Engineer: The target is [ribosomal protein bS18]-alanine N-acetyltransferase from Pseudomonadota: MSIEVRSALPGDLAALVAIENAAFSGDKLSERSLRRLSSAETAIVGVAEERGKVLGYALALTRRTSGVARLYSIAVAPEETGKGVAALLLHYVENAACGRGFHTMRLEVRSDNKPAIRLYEKMGYRSFAQYENYYHDGMNALRYQKSLCAR

The starting antibody Fv, numbered sequentially along each chain, is: VH: QVQLVQSGAEVKKPGSSVKVSCKASGYTFTNYYISWVRQAPGQGLEYLGIIYPKSGKTNYNEKFKGRVTITADKSTSTAYMELSSLRSEDTAVYYCARAYVPDGLRSYSLHVWGQGTMVTVSS VL: DVVMTQSPLSLPVTLGQPASISCRSSQSVDLYDPNTDLYWFQQRPGQSPRRLIYKIFFLTSGVPDRFSGSGSGTDFTLKISRVEAEDVGVYYCMQSLPRTYTFGQGTKLEIK

Analyst: Every structure and binding outcome here is a computed prediction, not a measurement.

Engineer: What does the first step, VH Y108N with VL L59Q, do?

Analyst: Predicted affinity increases, making this the reference. In CDR-H3, VH Asn108 trades the tyrosine's hydrogen bond to target Tyr72 for one to Asp27. In CDR-L2, VL Gln59 keeps the backbone bonds to target Ser30 and Ser33 but loses packing against Arg32. Either mutation could be responsible.

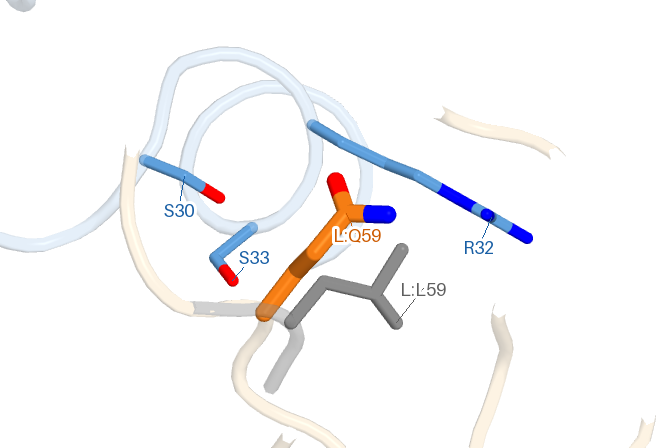
VL L59Q with target Ser30, Arg32 and Ser33, showing the old side chain in gray, the new in orange and the target in blue. These views use one predicted model apiece and draw its polar contacts as dashes; the text follows the consensus of the predictions, so the two can differ.

Engineer: How about VH Y52I/N108H with VL K55W/Y101S?

Analyst: That design is far less likely to bind, by the model. In the reference, VH Tyr52 and Asn108 meet target Asp137 and Asp27, while VL Lys55 grazes target Tyr72 and VL Tyr101 rests against target His136. The variant cannot be placed reliably, so its contacts offer no explanation.

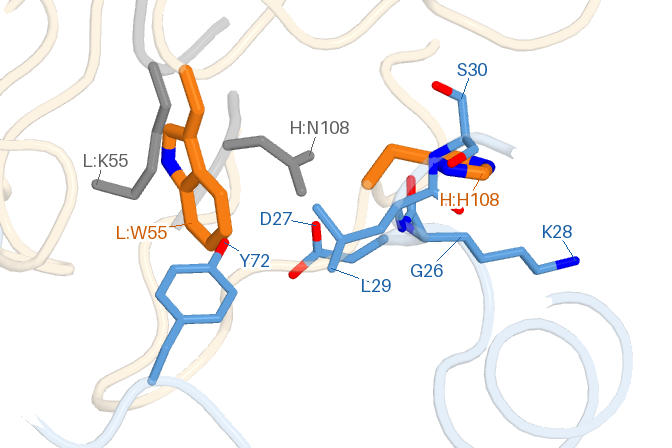
VH N108H and VL K55W, laid onto the reference pose, near target Asp27 and Tyr72.

Engineer: And VH Y100K/D103K with VL S96L/P98S, in the two CDR3 loops?

Analyst: The modelled interaction gets weaker. VH Lys100 gains a salt bridge to target Asp27, but VH Lys103 loses the aspartate's hydrogen bonds to target Asn113 and the Arg110 backbone. A positive charge beside that arginine may be unwelcome. Both VL positions had only faint contacts to begin with.

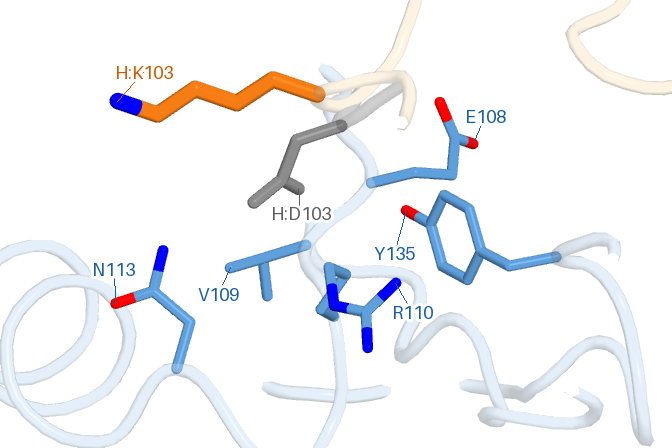
VH D103K with target Val109, Arg110 and Asn113.

Engineer: What happens with VH P102Y and VL P98T?

Analyst: They are expected to reduce affinity. VH Pro102 sits against target Tyr135, which the tyrosine only brushes, and VL Thr98 finds no lasting partner. The pose shifts, perhaps because the prolines help shape their loops.

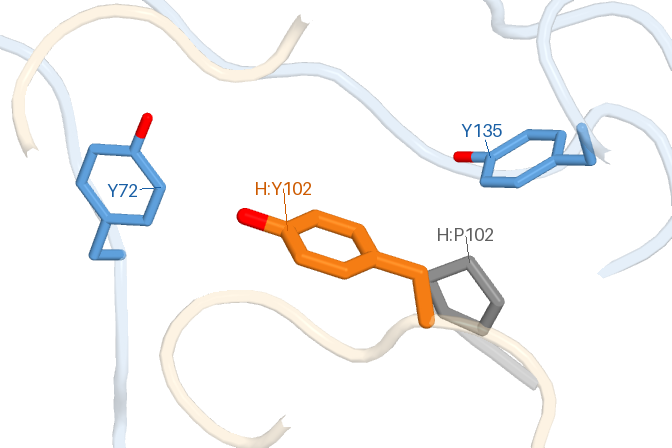
VH P102Y with target Tyr72 and Tyr135.

Engineer: What about VH Y32V/Y100F with VL P34L/F57Y?

Analyst: This is predicted to be tolerated, with no clear gain, so the reference stays. In CDR-H1, VH Val32 gives up hydrogen bonds to target Ser25, while VH Phe100 adds packing against target Gly26. VL Leu34 contacts target Arg63 and Arg70 instead of Tyr134, and VL Tyr57 remains against target Arg36. Gains and losses may cancel.

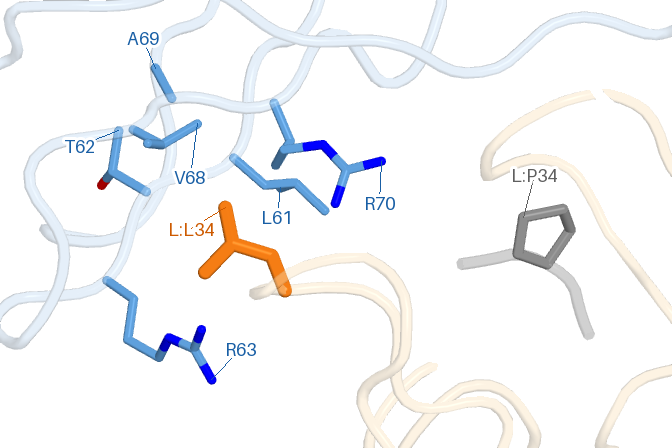
VL P34L near target Arg63 and Arg70, with the old binder laid onto the new pose.

Engineer: How does VH L105P with VL Y32F/P34G/N35D fare?

Analyst: The modelled interaction gets stronger, and this becomes the reference. CDR-L1 rearranges: VL Phe32 leaves the tyrosine's site around target Leu61 to Arg63 and packs against Glu108, Tyr131, Tyr134 and Arg143. VL Asp35 exchanges contact with target Tyr134 for a salt bridge to Arg70, despite lying near the like-charged Glu108. VL Gly34 makes little contact but may let the loop turn. In CDR-H3, VH Pro105 keeps the packing against target Tyr72. No mutation can be credited alone.

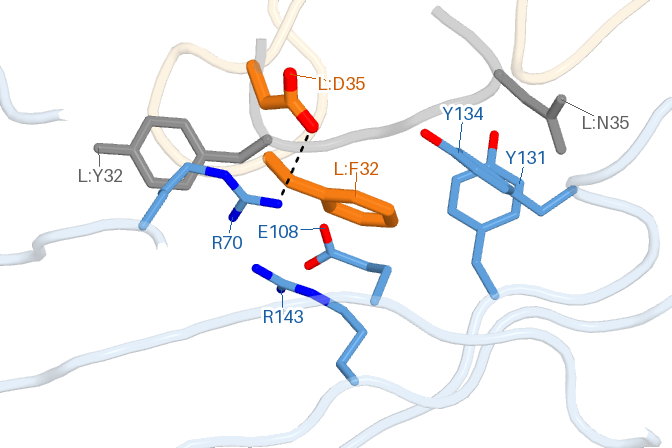
VL Y32F/N35D near target Arg70, Glu108, Tyr131 and Tyr134, with the old binder laid onto the new pose.

Engineer: And VH P105L with VL G34L?

Analyst: Predicted affinity decreases. Both leucines pack against target Arg70, and VL Asp33 loses its salt bridge to that residue. The added bulk may crowd a useful charge pair in the rearranged loop.

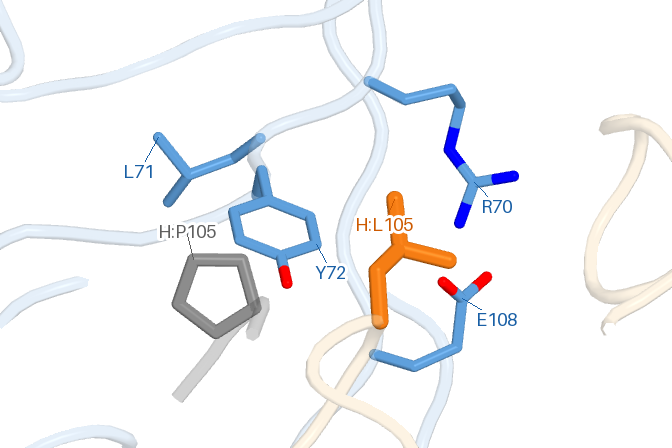
VH P105L near target Arg70, Leu71 and Tyr72, with the old binder laid onto the new pose.

Engineer: What comes of VH Y33H/R106T with VL Y54F/P98L?

Analyst: The set is predicted to be severely damaging, and no dependable pose emerges. In the reference, VH Arg106 pairs with target Glu20, lies against Phe24 and Tyr72, and hydrogen-bonds to Ser73. Threonine is too short and uncharged to copy that. However, VH Tyr33, VL Tyr54 and VL Pro98 also contact the target, so the cause is uncertain.

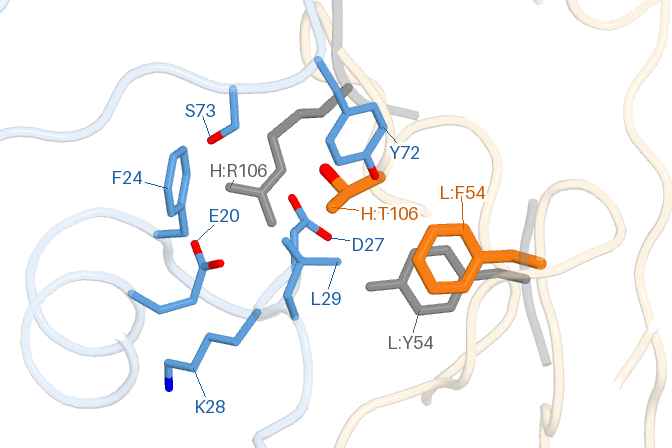
VH R106T and VL Y54F, laid onto the reference pose, near target Glu20, Phe24, Lys28 and Ser73.

Engineer: How about VH Y32I/Y33T/G104R with VL F58M?

Analyst: Predicted affinity decreases sharply. The pose shifts as VH Arg104 enters the target's Glu20 site, and VH Arg106 loses target Phe24 and Ser73. The new arginine seems to displace the old one without adding an anchor. Meanwhile, VH Thr33 lacks the tyrosine's bonds to target Arg110 and Asp137, VH Ile32 loses target Ser25, and VL Met58 loses target Leu37.

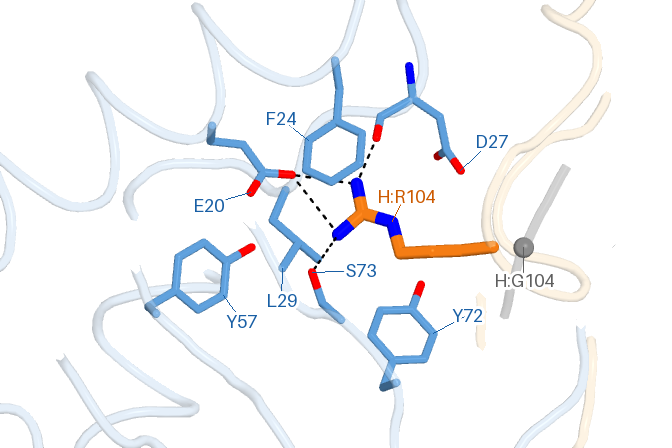
VH G104R near target Glu20, Phe24 and Ser73, with the old binder laid onto the new pose.

Engineer: What does VH R106L with VL D33Y do?

Analyst: It is expected to reduce affinity. VH Leu106 leaves the target's Glu20 site for Tyr134 and Tyr135. VL Tyr33 touches target Leu61, whereas the aspartate formed salt bridges with the target's Arg70, Arg106 and Arg143. The pose moves, and the new packing apparently cannot replace those charge pairs.

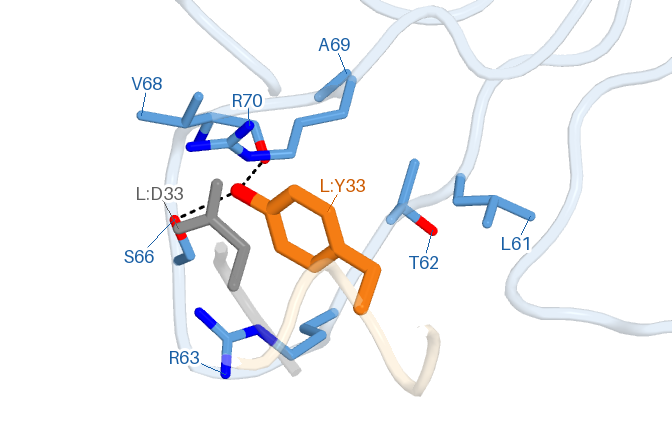
VL D33Y near target Leu61, Arg63 and Arg70, with the old binder laid onto the new pose.

Engineer: And the step with VL F32P/D33Y/P98L/Y101L?

Analyst: The modelled interaction gets much weaker. VL Tyr33 reaches target Arg70, Tyr131 and Arg143, but has no charge to offer the arginines. VL Pro32 and Leu98 fall away from target Tyr131 and Tyr134, and VL Leu101 scarcely reaches target His136. Losing charge pairing and ring packing together probably explains the size of the drop.

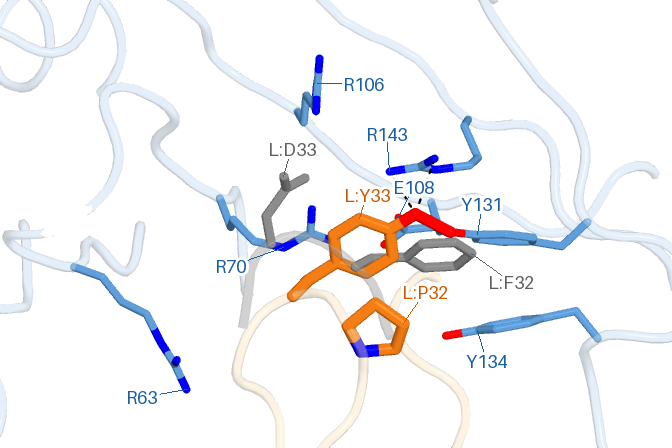
VL F32P/D33Y with target Arg70, Tyr131, Tyr134 and Arg143.

Engineer: What happens with VH Y32M and VL L31F/D33G/F57V?

Analyst: This variant is much less likely to bind, by the model. VL Phe31 and Val57 keep their predecessors' partners, but VL Gly33 forfeits the salt bridges. VH Met32 loses target Ser25, a loss tolerated in the step containing VH Y32V, so the missing aspartate is the likeliest cause.

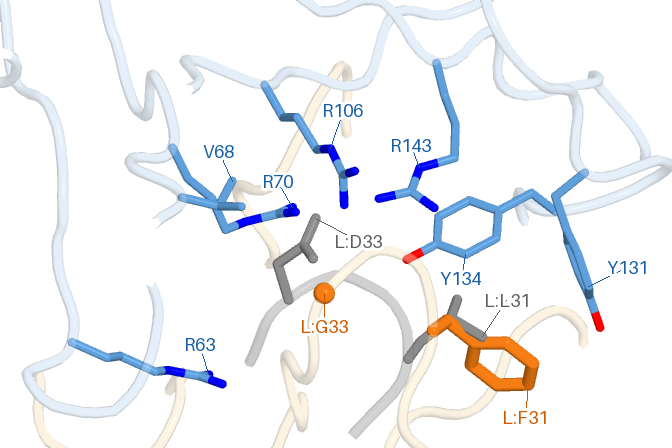
VL L31F/D33G with target Arg70, Arg106, Tyr131, Tyr134 and Arg143.

Engineer: How does VL Y54I/F57L/T60D/L97T fare?

Analyst: It is predicted to be advantageous and becomes the reference. In the framework, VL Ile54 packs against target Asp27, replacing a hydrogen bond to the Lys28 backbone. In CDR-L2, VL Leu57 swaps packing against target Arg36 for a backbone hydrogen bond, while VL Asp60, like the threonine, only skims target Ser30. VL Thr97 in CDR-L3 gives up target Tyr134. These exchanges do not clearly explain the gain.

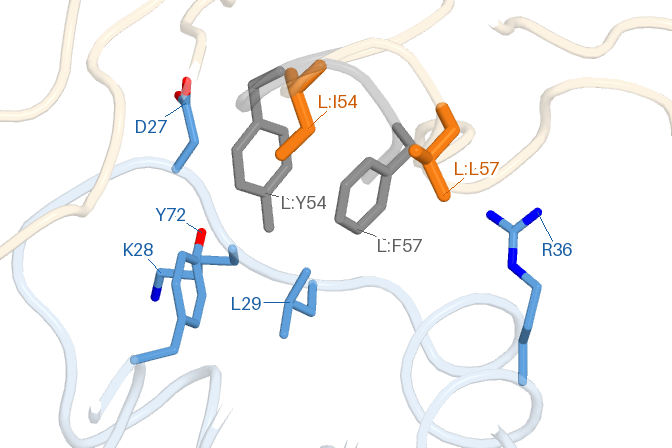
VL Y54I/F57L with target Asp27, Lys28 and Arg36.

Engineer: What about VH V101E with VL F32L?

Analyst: The pair is expected to reduce affinity greatly. VH Glu101 gains hydrogen bonds to target His136, where valine hardly engaged the target at all, but neighbouring VH Tyr100 loses target Gly26 and Asp27. VL Leu32 keeps the phenylalanine's partners. A disturbed CDR-H3, the cost of burying a charge or the missing aromatic ring could each contribute.

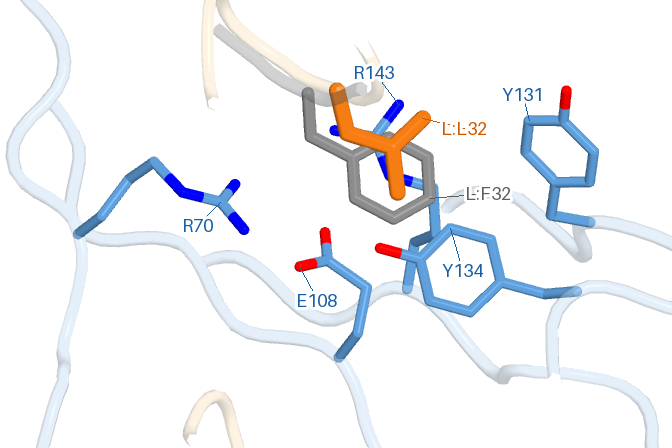
VL F32L with target Glu108, Tyr131, Tyr134 and Arg143.

Engineer: Which design is best overall?

Analyst: The one carrying VH L105P/Y108N and VL Y32F/P34G/N35D/Y54I/F57L/L59Q/T60D/L97T. Its interface is confidently modelled, and its predicted affinity is far above that of the starting design: VH: QVQLVQSGAEVKKPGSSVKVSCKASGYTFTNYYISWVRQAPGQGLEYLGIIYPKSGKTNYNEKFKGRVTITADKSTSTAYMELSSLRSEDTAVYYCARAYVPDGPRSNSLHVWGQGTMVTVSS VL: DVVMTQSPLSLPVTLGQPASISCRSSQSVDLFDGDTDLYWFQQRPGQSPRRLIIKILFQDSGVPDRFSGSGSGTDFTLKISRVEAEDVGVYYCMQSTPRTYTFGQGTKLEIK

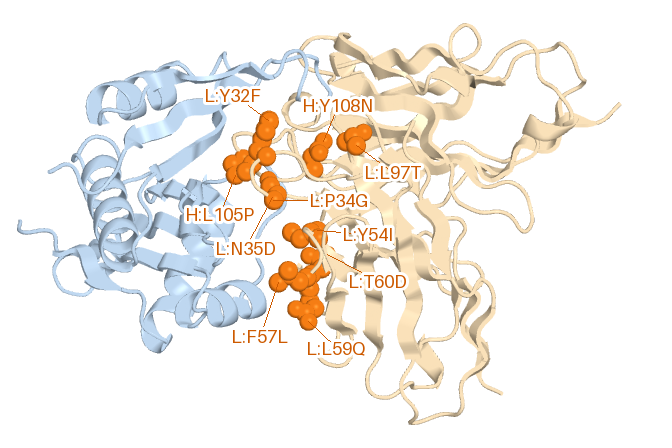
The final complex, with the target pale blue, the binder pale orange and side chains that differ from the start as orange spheres.

Engineer: So what does this target want from a binder?

Analyst: The predictions favor complementary charges at two sites. Aspartates at VL 33 and 35 meet target Arg70, with the former also reaching the target's Arg106 and Arg143. An arginine at VH 106 extends past target Phe24 and Tyr72 to pair with Glu20.

Around those sites, they favor rings along the target's stretch from Tyr131 to Asp137, supplied by VL Phe32, Pro98 and Tyr101 and by VH Tyr33, Tyr52 and Pro102. Short polar side chains suit VH 103, beside target Asn113, and VH 108, beside target Asp27. Compact residues at VL 34 and VH 105 appear to leave room for the salt bridges to target Arg70.

The predictions argue against removing the charged anchors, crowding target Arg70, trimming those rings or adding new charges at VH 101 and 104. Because the mutations come in groups, each of these preferences remains an inference.